Student: The target is the ricin B-type lectin domain of human polypeptide N-acetylgalactosaminyltransferase 10.

Target sequence: AAWGEIRNVGTGLCADTKHGALGSPLRLEGCVRGRGEAAWNNMQVFTFTWREDIRPGDPQHTKKFCFDAISHTSPVTLYDCHSMKGNQLWKYRKDKTLYHPVSGSCMDCSESDHRIFMNTCNPSSLTQQWLFE

Starting nanobody sequence: EVQLVESGGGLVQPGGSLTLSCAASGFTFSEFAMAWYRQAPGKKRELVAGVSTAGFAEYMDSVKGRFTISRDNAKNSVYLQMNSLRAEDTAVYYCAAEYYTPRGELIEYWGQGTLVTVSS

The predicted pose of the binder on its target:
């Protein structure tokens, strides 16, 4: 789908904004869909736009923050959406990776410390596989 | 040579339907996000619908529920199905392709446009 939760295959956990502001890292948290609709709508719903940026919110209520990565190993953060697409461009590939062409890296995560970060693409890695539902 | 060739425009009655097609050549179609824009006389060009390389579609508010954008990577084509057409949908419709290079540079291609007229 074009919007919904972003759930990690390897951990079963969801991407979460944690009410973050400019510069805040995206976090890995327990999925709340079906158990906390207000929390889900506020923190775990994202829209993947046709220009291939990812924004918190459903298509009618997107926030002006975009997923942003500055390097091949950086955290994924929320940053003001802008016309300079590079760090905010994502490709959702058939292998379920969220590929970041500018850095050549893929979105990855760590359950133990709740981090979402960029790493060398490995399509066999379940922590680099994401479901956008 | 890069080409985007729109077709399917014409005259249609209010409430009618029309399918626009855009055939692409000269570039790797599957790597480009595709869109339809329109421009009515005296108005600014506006985005009507867009579709990502992964097939995620987005629409301007006034066409949601009436228009459907789709792409066929095997045929290097993008389509706009237009239903329940209204007089305000009268415009020249343009096919556009957008690609960001690994360095972040935008490559953008445009078609020549196809006229859609919704008669009163």
């Amino acid at each position: 789908a074009a919007w919904g939760e972003i759930r990690n295959v390897g951990t079963g956990l969801c991407a979460d904004t944690k009410h973050g502001a400019l510069g805040s890292p995206l976090r890995l948290e327990g999925c709340v869909r079906g158990r906390g609709e207000a929390a889900w709508n506020n923190m775990q719903v994202f829209t993947f736009t046709w220009r291939e940026d990812i924004r918190p919110g459903d298509p009618q209520h997107t926030k002006k923050f975009c997923f942003d990565a500055i390097s091949h190993t950086s955290p994924v953060t929320l940053y003001d959406c802008h016309s300079m697409k590079g760090n905010q461009l994502w490709k959702y590939r058939k292998d379920k990776t969220l590929y970041h062409p500018v850095s050549g890296s893929c979105m990855d995560c760590s359950e133990s410390d709740h981090r979402i970060f960029m790493n060398t693409c490995n399509p066999s890695s379940l922590t680099q596989q994401w479901l956008f539902e | 040579e890069v080409q985007l060739v729109e077709s399917g425009g014409g005259l249609v009655q209010p409430g009618g339907s029309l399918t626009l097609s855009c055939a692409a050549s000269g570039f790797t179609f599957s790597e480009f996000a595709m869109a339809w824009y329109r421009q009515a006389p005296g108005k600014k060009r506006e985005l009507v619908a867009g579709v990502s390389t992964a097939g995620f579609a987005e629409y301007m508010d006034s066409v949601k529920g009436r228009f459907t954008i789709s792409r066929d990577n095997a045929k290097n084509s993008v389509y706009l199905q237009m239903n329940s057409l209204r007089a305000e949908d009268t415009a020249v419709y343009y096919c556009a392709a957008e690609y960001y290079t690994p360095r972040g540079e935008l490559i953008e291609y445009w078609g020549q446009g196809t006229l859609v007229t919704v008669s009163s």

Tutor: All structures and outcomes here are computed predictions, with no experiment behind them.

Student: Numbering each chain sequentially, what does the binder edit G104Y do in CDR3?

Tutor: Gly104 has no reliable contacts, because the starting design cannot be placed confidently on the target. The variant is a poorer predicted binder. Its placement is also uncertain, so contacts cannot explain the drop.

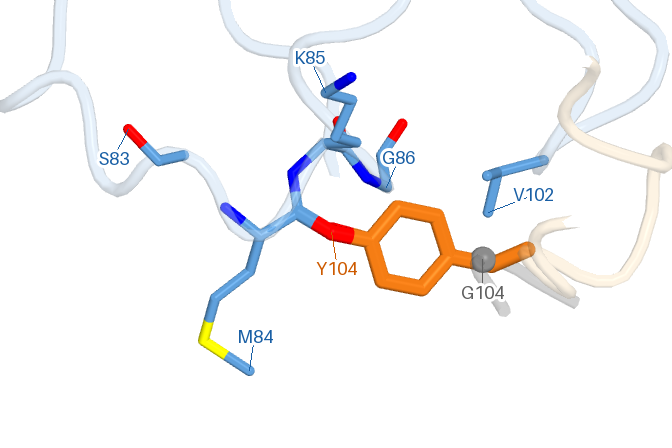
G104Y is shown with the old residue in gray, the new in orange, and target Met84, Lys85 and Gly86 in blue. Here and below, any dashes link polar atoms that lie close in one sampled model; some don't hold up in repeat predictions, and the text doesn't count them.

Student: What about A54I in CDR2?

Tutor: Ala54 likewise has no dependable partner. Isoleucine makes a poorer predicted binder, still without a settled pose to interpret.

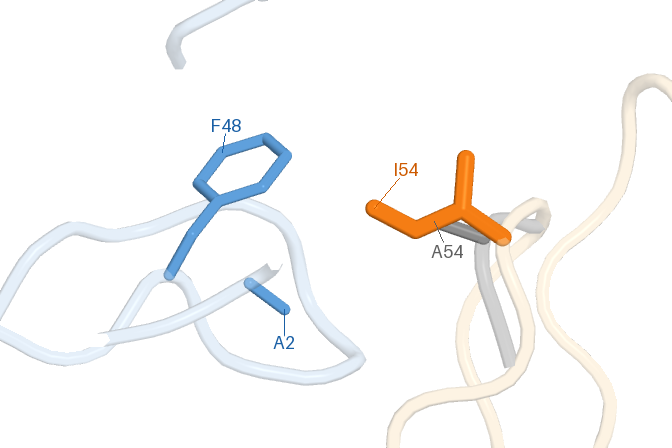
A54I is shown with target Ala2 and Phe48.

Student: And T53R, next door?

Tutor: Thr53 has no contacts we can trust either. This is a poorer predicted binder, and arginine's partners are just as unclear. The starting design remains the current lead.

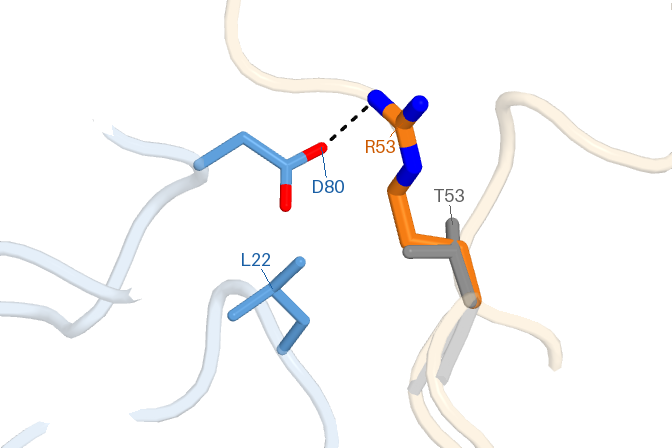
T53R is shown with target Leu22 and Asp80.

Student: How does A33I in CDR1 fare?

Tutor: Ala33 has no assignable contacts. The edit gives a far better predicted binder, which becomes the current lead. A defined pose emerges, with Ile33 against target Trp50, Arg51 and Glu52. The larger hydrophobic side chain probably fills space beside the indole ring and the carbon stems of the two charged residues.

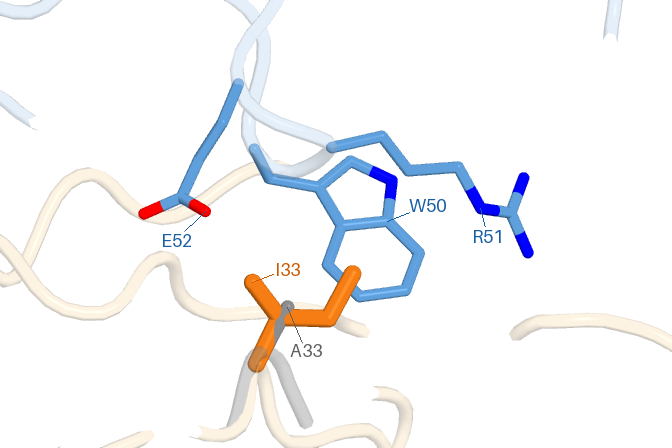
A33I is shown with target Trp50, Arg51 and Glu52.

Student: What happens when G50M is added in CDR2?

Tutor: The binder's Gly50 only grazes the target's Trp50. With methionine, the design is a much poorer predicted binder and loses its defined pose. Having no side chain here may leave room for the target's ring.

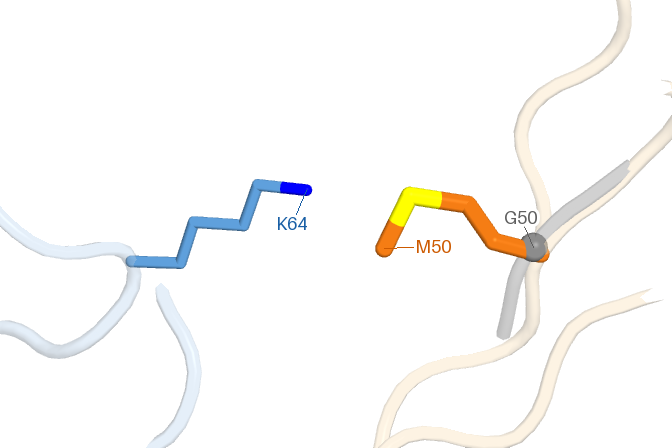
G50M is shown with target Lys64.

Student: What about E58Y, also in CDR2?

Tutor: Glu58 rests against target Thr49 and Trp50 and hydrogen-bonds to the latter's backbone. Tyrosine yields a far poorer predicted binder, with no trustworthy placement. A bulky, neutral ring probably cannot reproduce the carboxylate's hydrogen bond.

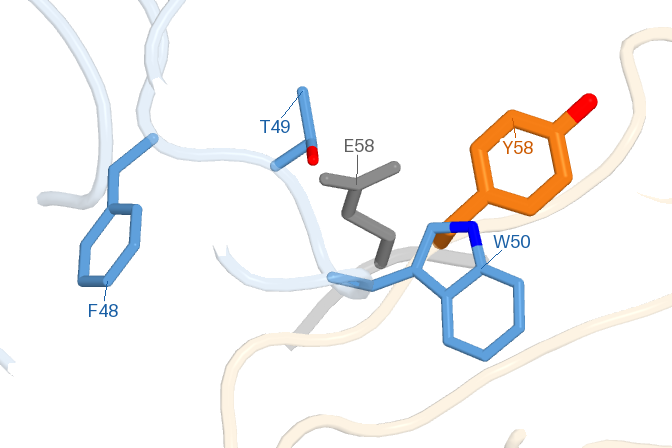
E58Y is shown with target Phe48, Thr49 and Trp50.

Student: How does I33L compare with the current lead?

Tutor: Ile33 lies against target Trp50, Arg51 and Glu52. The leucine version is a poorer predicted binder. It touches the same residues, and contacts even appear elsewhere: binder Ala57 and Glu58 reach target Ala1, and binder Tyr100 meets target Arg51. These do not explain the decline, though isoleucine's branching near the backbone may fit more snugly.

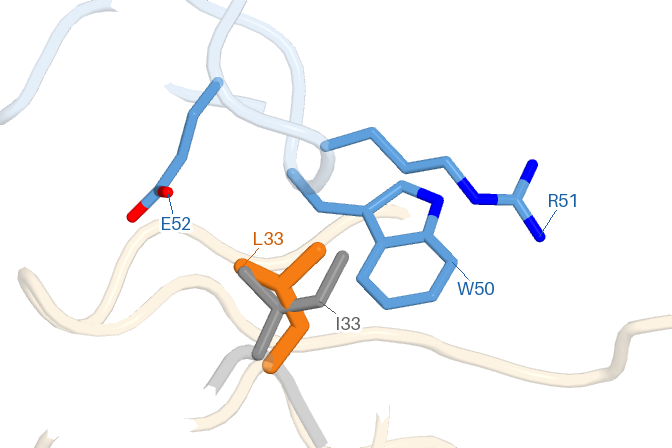
I33L is shown with target Trp50, Arg51 and Glu52.

Student: What does S52Y do in CDR2?

Tutor: Ser52 nestles against target Trp50 and Glu52. The result is a much poorer predicted binder whose position is unresolved. A spot that suits serine may be too tight for a ring.

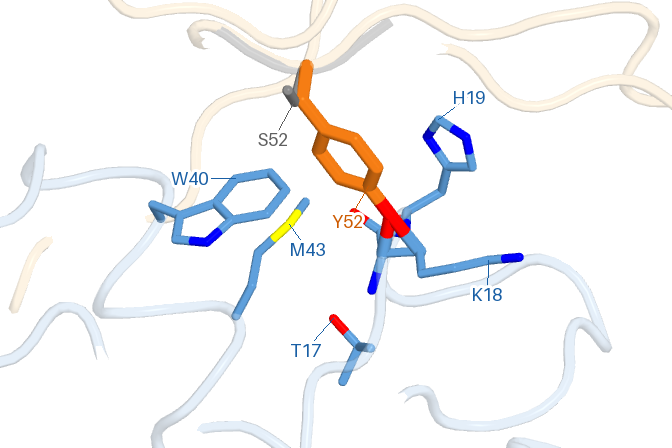
S52Y is shown with target Lys18, His19 and Trp40.

Student: And G104Y again, now alongside Ile33?

Tutor: In this pose, Gly104 just brushes target Lys85 and Gly86. Tyrosine makes a slightly better predicted binder, so A33I+G104Y is the current lead. The ring settles against target Gly86, perhaps covering its exposed backbone. The same edit hurts the starting design, which suggests that any benefit depends on an established pose.

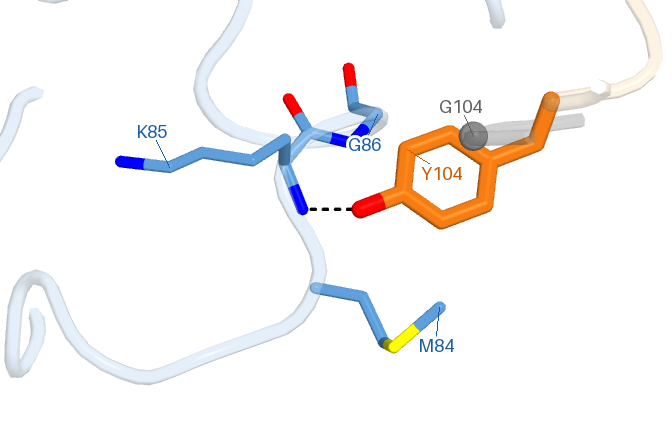
G104Y is shown with target Met84, Lys85 and Gly86.

Student: What comes of S52W?

Tutor: Ser52 still sits against target Trp50 and Glu52. This trial produces a far poorer predicted binder that cannot be placed reliably. Both aromatic replacements point to crowding, so serine stays.

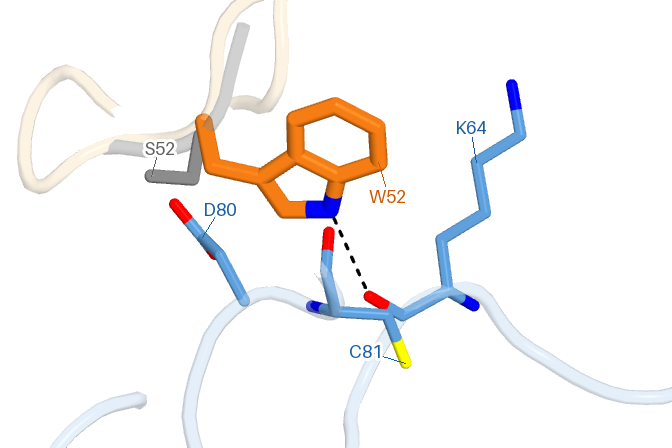
S52W is shown with target Lys64, Asp80 and Cys81.

Student: What about Y100W in CDR3?

Tutor: Tyr100 leans on target Lys85. The design with tryptophan is a slightly better predicted binder, and the edit joins the current lead. Trp100 keeps that contact and also reaches target Met84. Its broader ring plausibly covers more of the methionine and the lysine's carbon chain.

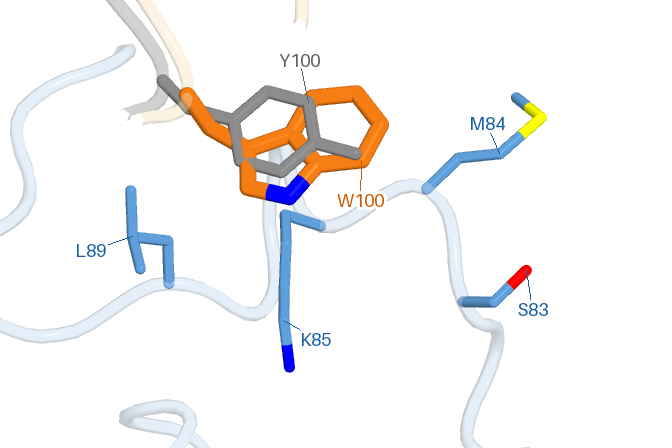
Y100W is shown with target Ser83, Met84, Lys85 and Leu89.

Student: What if Y104G restores the glycine?

Tutor: Tyr104 now touches target Gly86 and Val102. The reverted design is about as good a predicted binder, although Gly104 merely skims target Met84. The tyrosine seems to contribute little once binder Trp100 is present. The current lead is unchanged and keeps Tyr104.

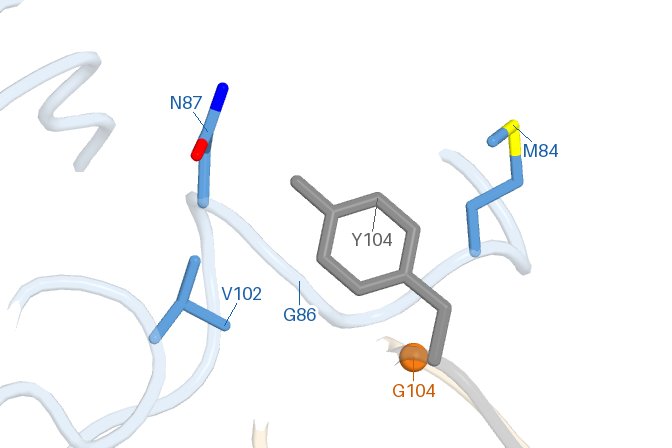
Y104G is shown with target Met84, Gly86, Asn87 and Val102.

Student: How does E58D turn out?

Tutor: Glu58 contacts target Thr49 and Trp50, bonding to the tryptophan's backbone. Aspartate gives a comparable predicted binder and is not carried forward. It keeps that hydrogen bond and adds one to the backbone of target Ala1, but leaves Thr49. Meanwhile, binder Tyr104 gains target Met84 and Asn87, and binder Trp100 loses Met84. Either acid length appears able to serve the backbone bond.

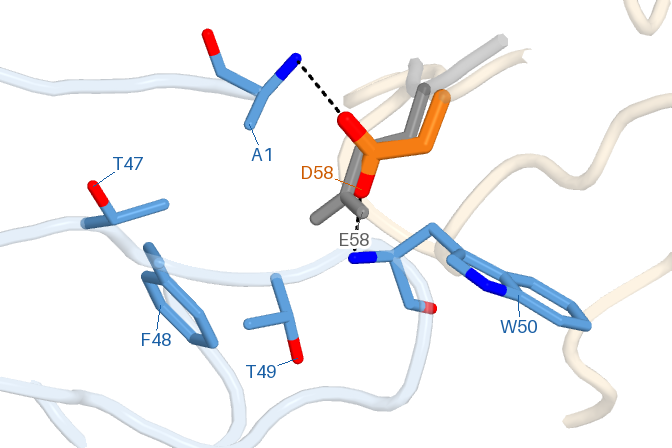
E58D is shown with target Ala1, Thr49 and Trp50.

Student: And P102N in CDR3?

Tutor: Pro102 makes only glancing contact with target Pro101 and Val102. The variant is a poorer predicted binder. Asn102 presses against target Val102, while binder Tyr104 trades that residue for Met84 and Asn87, and binder Trp100 gains target Ser83. The contacts offer no clear cause, but proline's rigidity may help shape the loop.

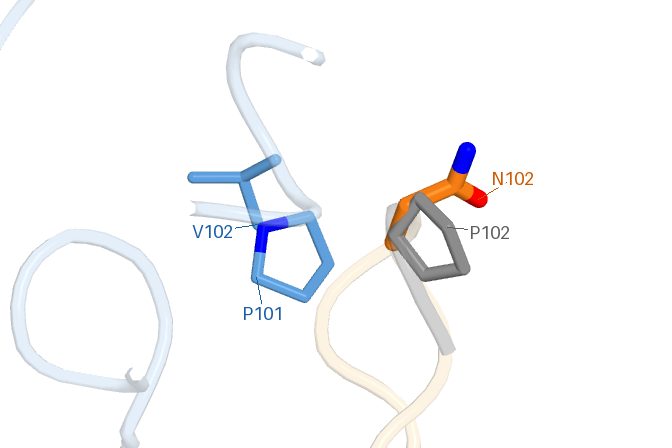
P102N is shown with target Pro101 and Val102.

Student: What does E58V do?

Tutor: Glu58 has its packing against target Thr49 and Trp50, plus the backbone hydrogen bond. A much poorer predicted binder results, without a dependable pose. Valine's side chain cannot hydrogen-bond, which strengthens the inference that an acid matters here.

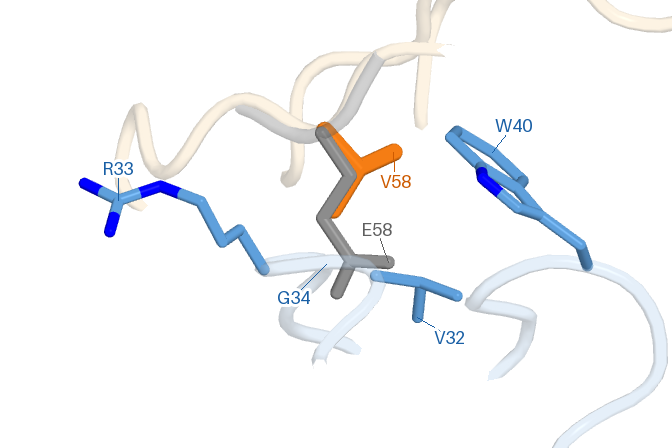
E58V is shown with target Val32, Arg33, Gly34 and Trp40.

Student: What about A35I in CDR1?

Tutor: Ala35 touches target Trp50. Isoleucine here makes a far poorer predicted binder, and the placement becomes uncertain. Alanine's methyl group probably already fills the available space.

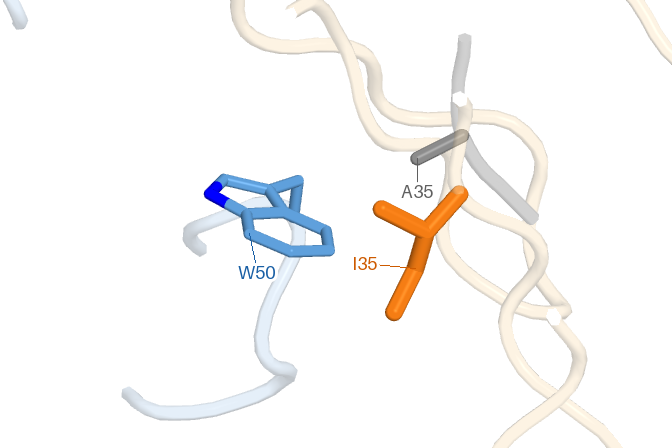
A35I is shown with target Trp50.

Student: How does I33W fare?

Tutor: Ile33 spans target Trp50, Arg51 and Glu52. With tryptophan, the design is a much poorer predicted binder and has no clear pose. Alanine, leucine and tryptophan all trail isoleucine, suggesting that both size and shape count.

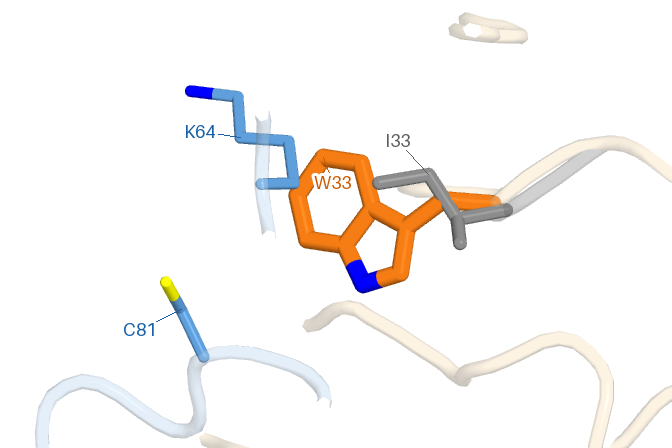
I33W is shown with target Lys64 and Cys81.

Student: And W100V?

Tutor: Trp100 covers target Met84 and Lys85. The valine variant is a far poorer predicted binder. Val100 retains only Lys85, although binder Glu98 gains a salt bridge to that lysine and binder Tyr104 a hydrogen bond to target Asn87. Tyrosine at 100 also touches only Lys85, yet trails tryptophan just slightly, so losing the broad aromatic face is a likelier cause than losing Met84.

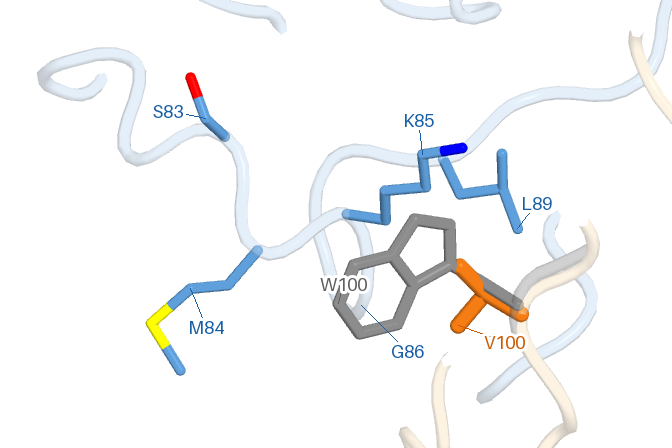
W100V is shown with target Met84, Lys85 and Gly86.

Student: What happens with T53Y in CDR2?

Tutor: Thr53 sits against target Glu52 and hydrogen-bonds to it through both backbone and side chain. The edit leaves a much poorer predicted binder with no reliable placement. Tyrosine also has a hydroxyl, but probably holds it too far out to grip the same glutamate.

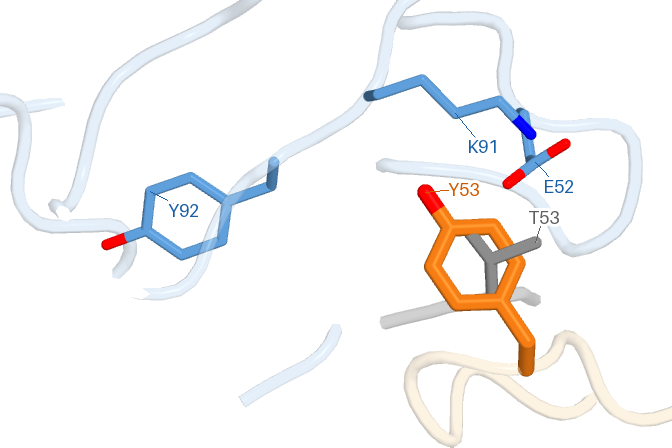
T53Y is shown with target Glu52, Lys91 and Tyr92.

Student: Which design is best overall?

Tutor: A33I+Y100W+G104Y is a far better predicted binder than the start, with moderate confidence in its modelled interface. A33I supplies the large step, and the other edits slight ones.

Final sequence: EVQLVESGGGLVQPGGSLTLSCAASGFTFSEFIMAWYRQAPGKKRELVAGVSTAGFAEYMDSVKGRFTISRDNAKNSVYLQMNSLRAEDTAVYYCAAEYWTPRYELIEYWGQGTLVTVSS

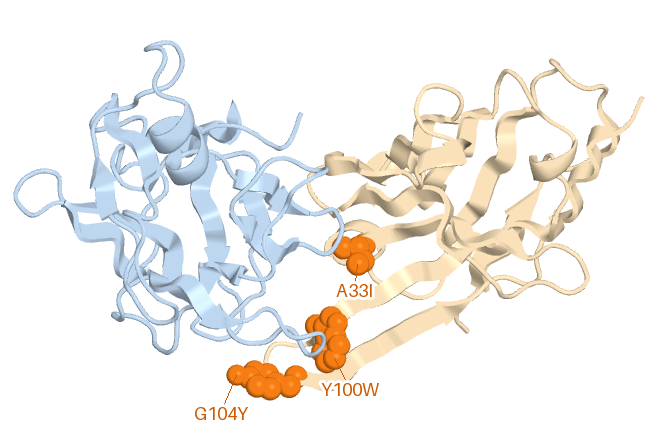
The final complex shows the target in pale blue, the binder in pale orange, and the side chains from A33I+Y100W+G104Y as orange spheres.

Student: What does this target want from a binder?

Tutor: The predictions favor a close fit around target Trp50, Arg51 and Glu52. On the binder, that means isoleucine at 33, with small residues around it: Ala35, Gly50 and Ser52. They also favor well-placed polar groups, with binder Thr53 bonding to target Glu52 and an acid at binder position 58 bonding to the backbone of target Trp50.

Binder Tyr37 hydrogen-bonds to target Arg51, binder Leu47 meets target Trp50, and binder Phe56 lies against target Ala2, Phe48 and Tyr92, though no trial tests those positions.

In CDR3, the predictions prefer a large aromatic at 100, over target Met84 and Lys85, and proline over asparagine at 102. Position 104 accepts tyrosine or glycine. They disfavor adding bulk at 35, 50, 52 or 53, reshaping Ile33, removing the acid at 58 and shrinking 100 to valine. Extra contacts alone do not make a better predicted binder.